Side-chain substitutions at a nanobody interface

The target is a thiamine-binding protein domain-containing protein from the Terrabacteria group, or possibly one domain of it.

Target sequence: MGLLSRPQTGGLRGNRTVVNTCRVEFVIEPFSDGQPGAHVLAGISAIEAQGLMVAMGPFGSVVEGPTEAVSDAISSMVKSAMADGANRVLVEVTTAP

Starting nanobody, numbered sequentially along the chain: EVQLVESGGGLVQPGGSLRLSCAASGRTFNTFGMGWYRQAPGKGRELVAGILPSLGFTGYADSVKGRFTISRDNAKNTLYLQMNSLRPEDTAVYYCAFELLDRARRELTFTTYWGQGTLVTVSS

Predicted structure:
């Protein structure tokens, strides 16, 4: 019974929903210098399988894209990385600049 | 641009200590990571230690773990490397690096700014 559910939605205010985007910075531990370990490659591969591009730095990585797609990809990354030996995953999600 | 000025290198005996400093100025607000690299004569530049400030992560090369400590002073915009228990194989030119995240052609890429380098010599 939501009769006071009268947000002013009957009128169109002219704006389309803008696709929300986000930026995720992450590290998959344990860290090893030189070459990424199997756990890191598994995590990054899981993100790339979703059609997103990962920027890899010497320690950490970044992915940007539509929030829904990135969120799904991060879920897959955590599962794959942990399955292949990650013991800690650090993630920071922010609005895209 | 980002400008990096390193200091603190020198000659030290094995087992000694040095503290390197890297003062950063310019447009540093996009900095993704910062770290120290080193290059021994005839070798490539290798990563020594790094910080990812947003993630609160620090990492070290295996060869220096437990002996070197990276830190920074946010108020002074300065990166430090405390080097203890120095060995002759630590002899190298040490470089400070700041990594900024940029977009090129709709792709995220890293741009690295380097300091001039400071020589550390560990010798009897």
């Amino acid at each position: 019974m939501g009769l006071l559910s009268r947000p002013q939605t009957g009128g169109l205010r002219g704006n389309r929903t803008v696709v929300n985007t986000c930026r995720v910075e992450f590290v998959i531990e344990p860290f090893s210098d030189g070459q990424p370990g199997a756990h890191v490659l598994a995590g990054i591969s899981a993100i790339e399988a979703q059609g997103l591009m990962v920027a890899m730095g010497p320690f950490g990585s970044v992915v940007e894209g539509p929030t829904e797609a990135v969120s799904d990809a991060i879920s897959s990354m955590v599962k794959s990385a942990m399955a292949d030996g990650a013991n800690r995953v650090l993630v920071e999600v922010t609005t895209a600049p | 641009e980002v400008q990096l000025v390193e200091s603190g290198g020198g000659l030290v005996q094995p087992g000694g200590s040095l503290r390197l400093s890297c003062a950063a100025s310019g447009r540093t607000f996009n900095t993704f990571g910062m770290g120290w690299y080193r290059q021994a004569p005839g070798k490539g530049r290798e990563l020594v230690a790094g910080i990812l400030p947003s993630l609160g992560f620090t990492g070290y090369a295996d060869s220096v773990k437990g002996r070197f400590t990276i830190s920074r002073d946010n108020a002074k915009n300065t990166l430090y490397l405390q080097m203890n228990s120095l060995r002759p194989e630590d002899t190298a030119v040490y470089y400070c690096a700041f990594e900024l995240l940029d977009r090129a052609r709709r792709e995220l890429t890293f741009t690295t700014y380097w300091g001039q380098g400071t020589l550390v010599t560990v010798s009897s």

All structures and binding effects described here are computed predictions rather than measurements.

The first trial is F57L, in CDR2. The binder's Phe57 lies against target Val27, Glu29, Phe31, Phe59 and Leu90. With F57L, predicted binding weakens, so the starting design remains the template, the best design so far and the basis for the next trial. Leucine no longer reaches target Glu29 or Phe31, and the binder's nearby Leu55 loses part of its own packing. This broad, largely nonpolar patch probably needs the area of an aromatic ring.

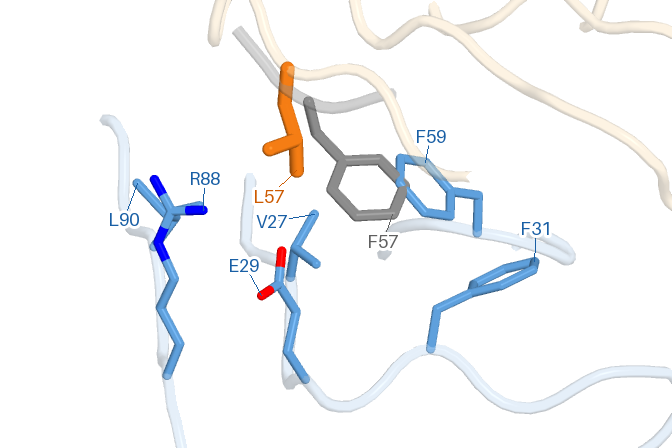
F57L, with the old side chain in gray, the new one in orange, and target residues including Val27, Phe31 and Phe59 in blue. Throughout, dashed lines are the polar contacts of just the one model drawn; the text follows the consensus of the predictions, so the two can differ.

The next trial pairs L101I and F110L in CDR3. The binder's Leu101 touches target Arg23 and Val62, while its Phe110 covers target Ala55, Met56 and Gly57. The predicted outcome is an improvement in binding, and both substitutions enter the template. Ile101 keeps the same partners, and Leu110 draws back to Ala55. The binder's Leu108 gains target Ala55 and Val63, and its Phe32 gains target Ser61. The loop may settle more closely on these strands, but neither substitution can be credited alone.

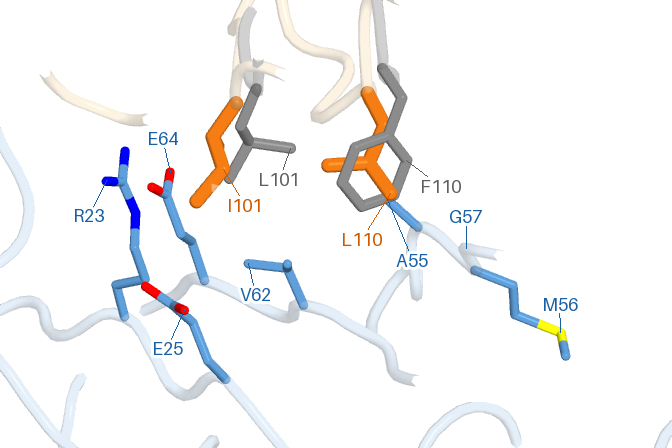
L101I and F110L, with target Arg23, Ala55, Met56, Gly57 and Val62.

E99W replaces a CDR3 glutamate that rests on target Pro58. The modelled interaction gains strength over the template, and Trp99 is carried forward. The tryptophan meets both Pro58 and Phe59 of the target. Its flat ring is likely a better partner for this nonpolar loop than a carboxylate, which is costly to shield from water.

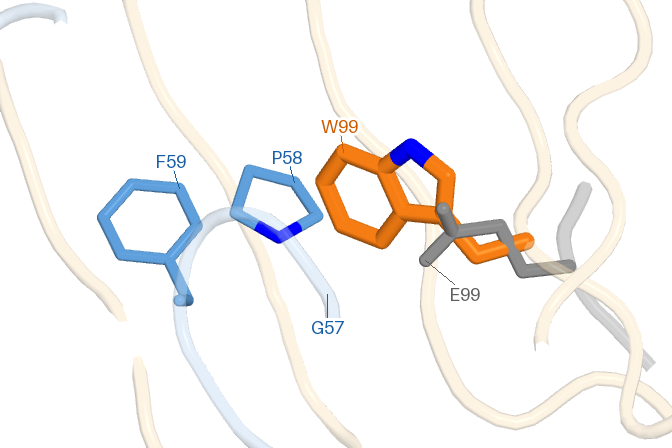
E99W, with target Gly57, Pro58 and Phe59.

L52F enlarges a CDR2 leucine that sits against target Phe59. For L52F, predicted binding is much lower, and the leucine stays. The variant has no reliably modelled position on the target, so its contacts cannot be read. One possibility is that the rigid ring does not fit the space that leucine fills.

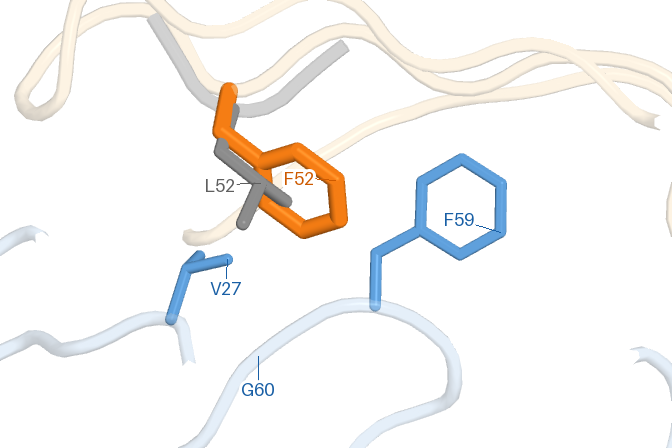
L52F, with target Val27, Phe59 and Gly60.

L55F makes the same exchange further along CDR2, where the binder's Leu55 spans target Glu25, Phe26, Leu90, Val91 and Glu92. With L55F, computed binding weakens sharply, and the template is unchanged. The ring keeps these partners and adds target Val27, while the binder's Ser54 gains a hydrogen bond to target Glu25. Farther away, the binder's Glu107 leaves target Met53. These contacts do not explain so large a loss, although the extra bulk may strain the fit.

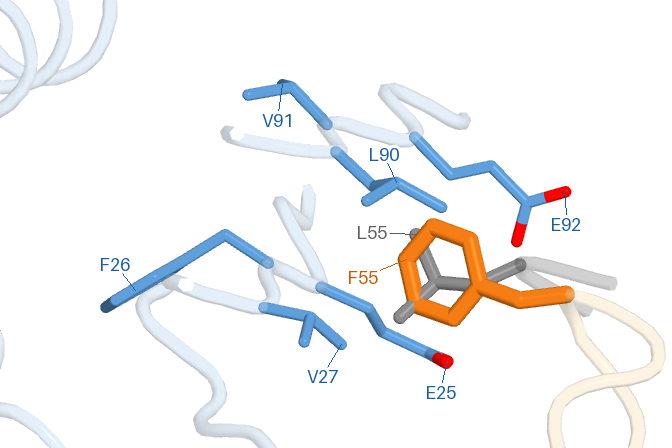
L55F, with target Glu25, Phe26, Val27, Leu90, Val91 and Glu92.

L55S and L110Y are then made together. The binder's Leu55 covers the same strand patch, and its Leu110 lies by target Ala55 and Val62. The result is a predicted decline in binding, and neither is kept. Ser55 forms hydrogen bonds with target Glu25 and Glu92 but gives up Phe26, Leu90 and Val91. Tyr110 shifts to target Gly57 and Pro58. The new polar bonds may not repay the lost nonpolar packing, though the tyrosine could also be responsible.

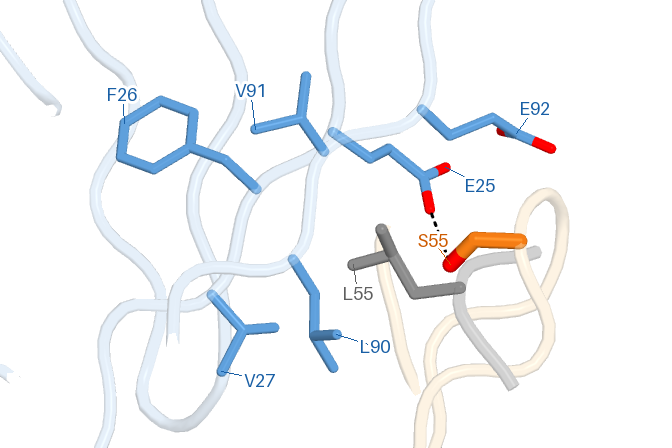
L55S, with target Glu25, Phe26, Leu90, Val91 and Glu92.

Another trial combines S54Y in CDR2 with I101D in CDR3. The binder's Ser54 only grazes target Glu25 and Glu92, whereas its Ile101 rests on target Arg23 and Val62. The predicted interaction loses much of its strength against the template, and the pair is discarded. Tyr54 makes only glancing contact. Asp101 forms a salt bridge with Arg23 but leaves Val62, and the binder's Trp99 loses target Phe59. A charge pair may be a poor trade for nonpolar packing here, but the two substitutions cannot be separated.

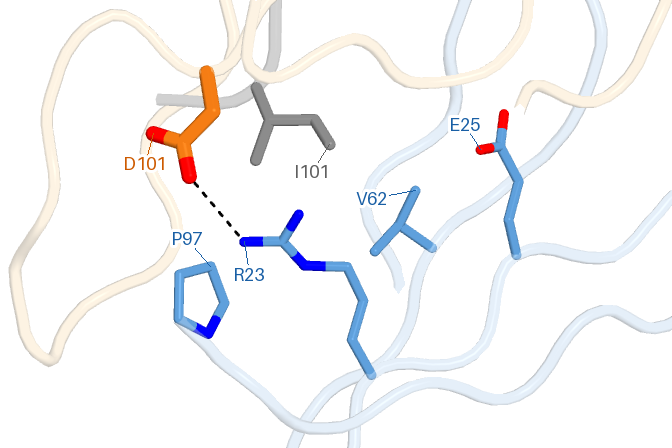
I101D, with target Arg23, Glu25, Val62 and Pro97.

F57P returns to the binder's Phe57, which in the template touches target Val27, Glu29, Phe59 and Leu90. For F57P, expected binding is far lower, and Phe57 is retained. Proline makes no lasting contact, and the binder's Phe32, Leu55 and Ile101 each lose some packing. As with leucine, removing the aromatic ring appears costly, and proline's constrained backbone may also distort CDR2.

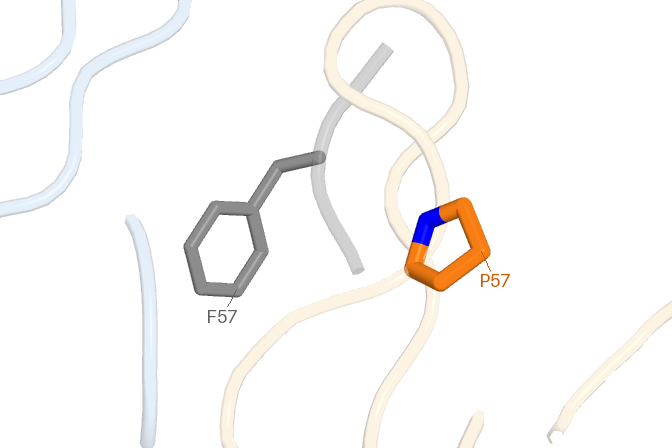
F57P, with the old binder superimposed on the new pose.

F29S alters a CDR1 phenylalanine that has no persistent contact with the target. With F29S, predicted binding improves, and Ser29 joins the template. The serine makes no persistent contact either, so direct contacts do not explain the gain. An effect on the shape of CDR1 is possible.

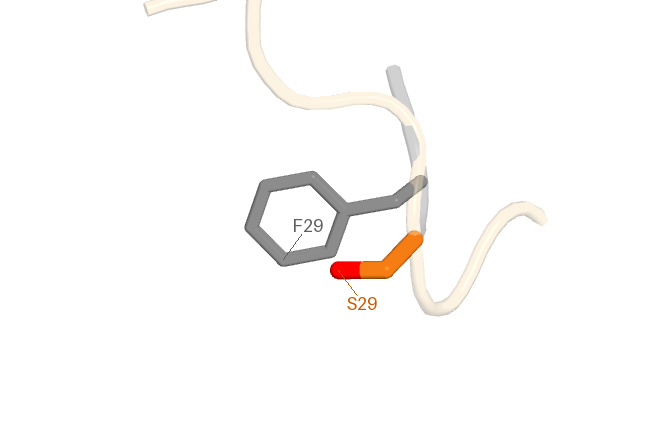
F29S, with no target residue close enough to be drawn.

R106N shortens and neutralizes a CDR3 arginine that just brushes target Met53. The computed outcome is essentially no change in binding, and the template keeps Arg106. Asparagine has no stable contact with the target, which suggests that the arginine's light touch contributes little.

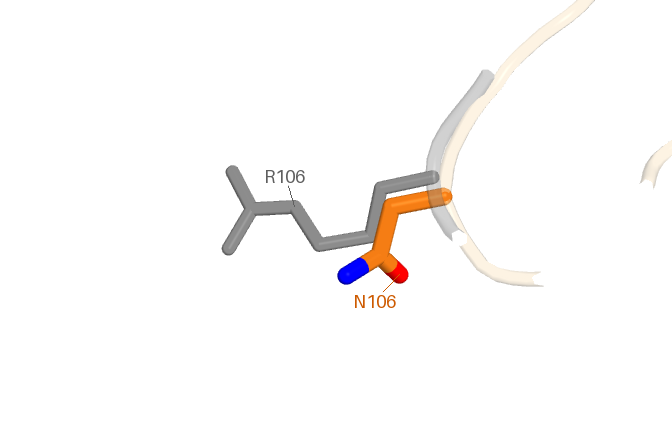
R106N, with no target residue close enough to be drawn.

L52N puts an amide in place of the CDR2 leucine beside target Phe59. The modelled interaction is far weaker than the template's, and Leu52 stays. Asn52 forms a hydrogen bond to the backbone of Phe59 instead of packing against the residue. The binder's Asn30 also loses its hydrogen bond to target Arg23, and other contacts rearrange. Taken with L52F, this suggests that the position needs both the nonpolar character and the shape of leucine.

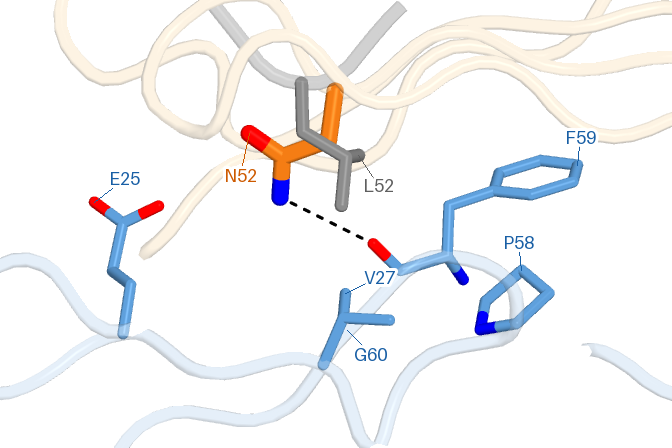
L52N, with target Val27, Pro58, Phe59 and Gly60.

E107M removes the charge from a CDR3 glutamate that leans on target Met53. For E107M, predicted binding is about steady, and the substitution is not adopted. Methionine only skims Met53, while the binder's framework Leu47 picks up target Phe31. Added hydrophobicity probably brings little when the side chain does not pack closely.

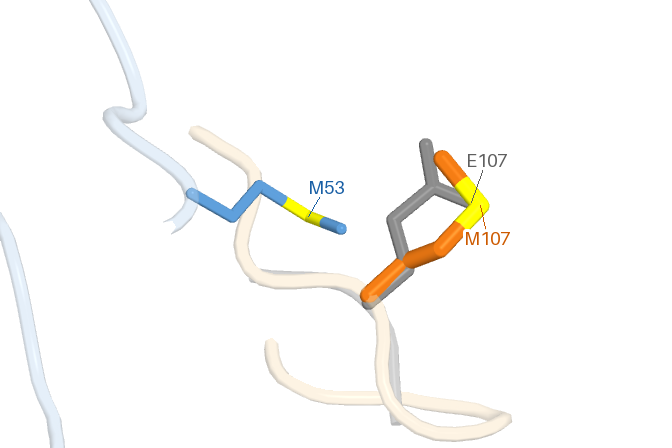
E107M, with target Met53.

L110F restores the original CDR3 residue where the binder's Leu110 touches target Ala55. With L110F, computed binding holds roughly steady, and Leu110 remains. The ring again extends over target Met56 and Gly57, but the binder's Asn30, Phe32 and Leu47 lose contact with target Arg23, Ser61 and Pro58, respectively. These effects may cancel. The result hints that L101I mattered more in the earlier pair, although the template has changed since then.

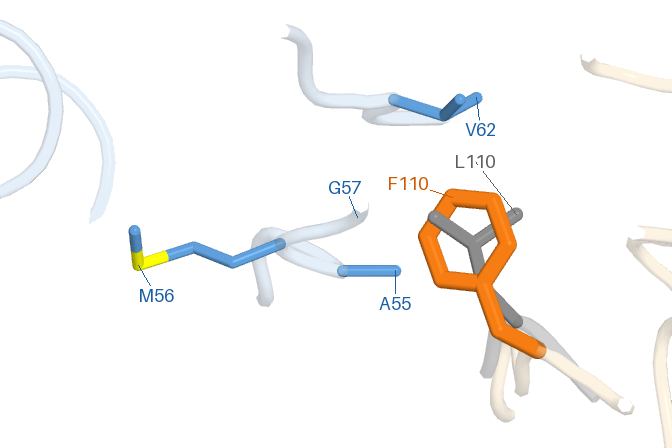
L110F, with target Ala55, Met56, Gly57 and Val62.

G50L in CDR2 is next combined with T109S in CDR3. The binder's Gly50 lies just within reach of target Phe59, and its Thr109 lightly touches target Ala55. The predicted outcome is a steep decline in binding, and neither is carried forward. Ser109 keeps the light contact, and Leu50 now presses on Phe59. However, the binder's Leu47 loses target Pro58, its Phe57 loses target Val27, and its Asp62 loses a backbone hydrogen bond with target Asp33. Crowding around Phe59 is a plausible cause, though G50L is not tested alone.

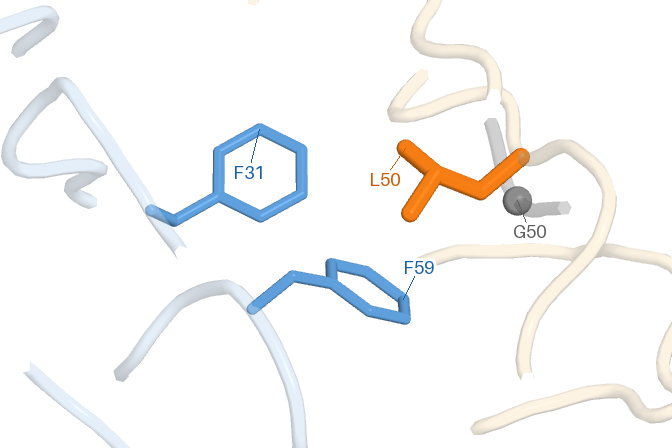
G50L, with target Phe31 and Phe59.

R103Q replaces a CDR3 arginine that lies against target Glu64 and forms a salt bridge with it. The modelled interaction keeps about the strength of the template, which retains Arg103. Glutamine forms a hydrogen bond with the same glutamate, so a neutral donor seems to serve about as well as a positive charge.

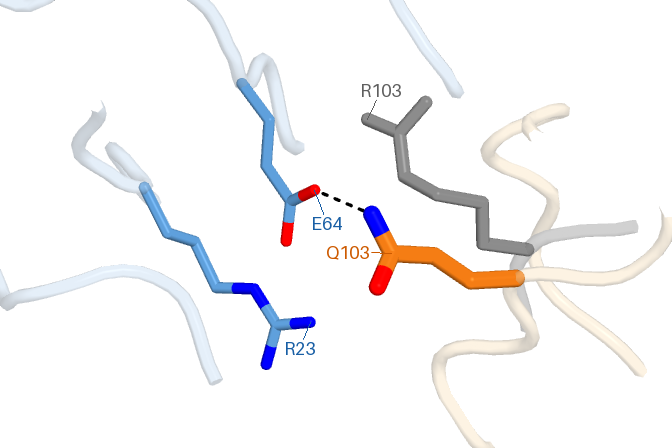
R103Q, with target Arg23 and Glu64.

S54N lengthens the CDR2 serine that grazes target Glu25 and Glu92. For S54N, expected binding is essentially steady, and Ser54 is kept. Asparagine both packs against Glu25 and donates a hydrogen bond to it. That bond may do little more than replace those the two groups would make with water.

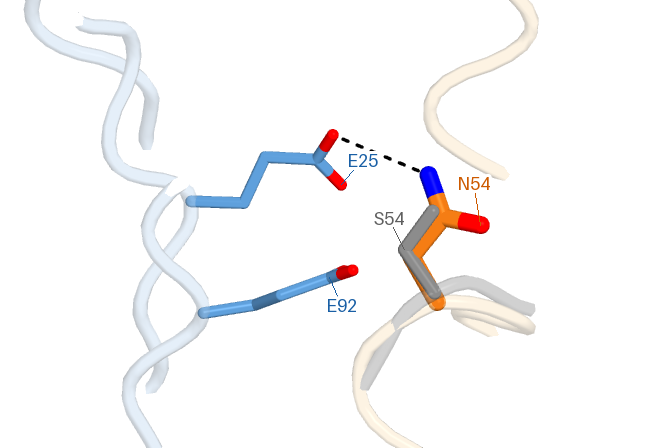
S54N, with target Glu25 and Glu92.

The best design overall carries F29S, E99W, L101I and F110L. It is predicted to bind far better than the starting nanobody, and its interface is modelled with confidence.

Final sequence: EVQLVESGGGLVQPGGSLRLSCAASGRTSNTFGMGWYRQAPGKGRELVAGILPSLGFTGYADSVKGRFTISRDNAKNTLYLQMNSLRPEDTAVYYCAFWLIDRARRELTLTTYWGQGTLVTVSS

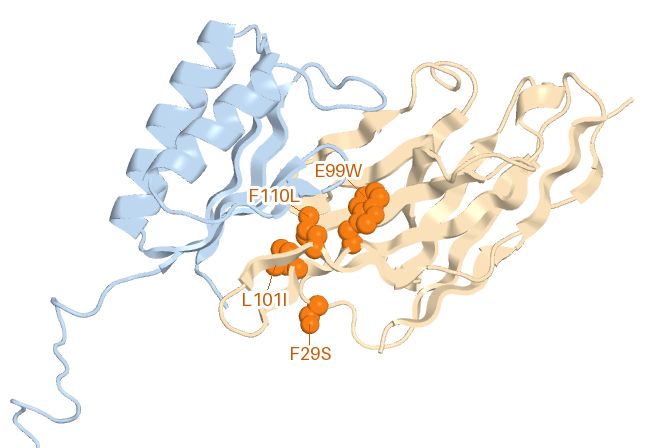
The final complex, with the target in pale blue, the binder in pale orange and the side chains that differ from the start as orange spheres.

The predictions favor a binder that covers the target's strands and its Pro58–Phe59 loop with closely fitted nonpolar side chains. In CDR2, they favor leucine at 52 against target Phe59, leucine at 55 over target Phe26, Leu90 and Val91, and phenylalanine at 57 across target Val27, Phe59 and Leu90. In CDR3, they favor tryptophan at 99 on target Pro58 and support isoleucine at 101 by target Arg23 and Val62. The binder's Phe32, Leu47 and Leu108 add packing but are never varied.

There is more latitude elsewhere on the binder. Position 110 accepts leucine or phenylalanine, position 103 accepts a charged or neutral donor for target Glu64, and positions 54, 106 and 107 each tolerate the single substitution tried. Serine is favored over phenylalanine at 29, for reasons the contacts do not show. The predictions argue against enlarging Leu52 or Leu55 to phenylalanine, removing the ring at 57, and trading nonpolar packing for a hydrogen bond at 52. Less certainly, they also discourage polar side chains at 55 and 101 and added bulk at 50.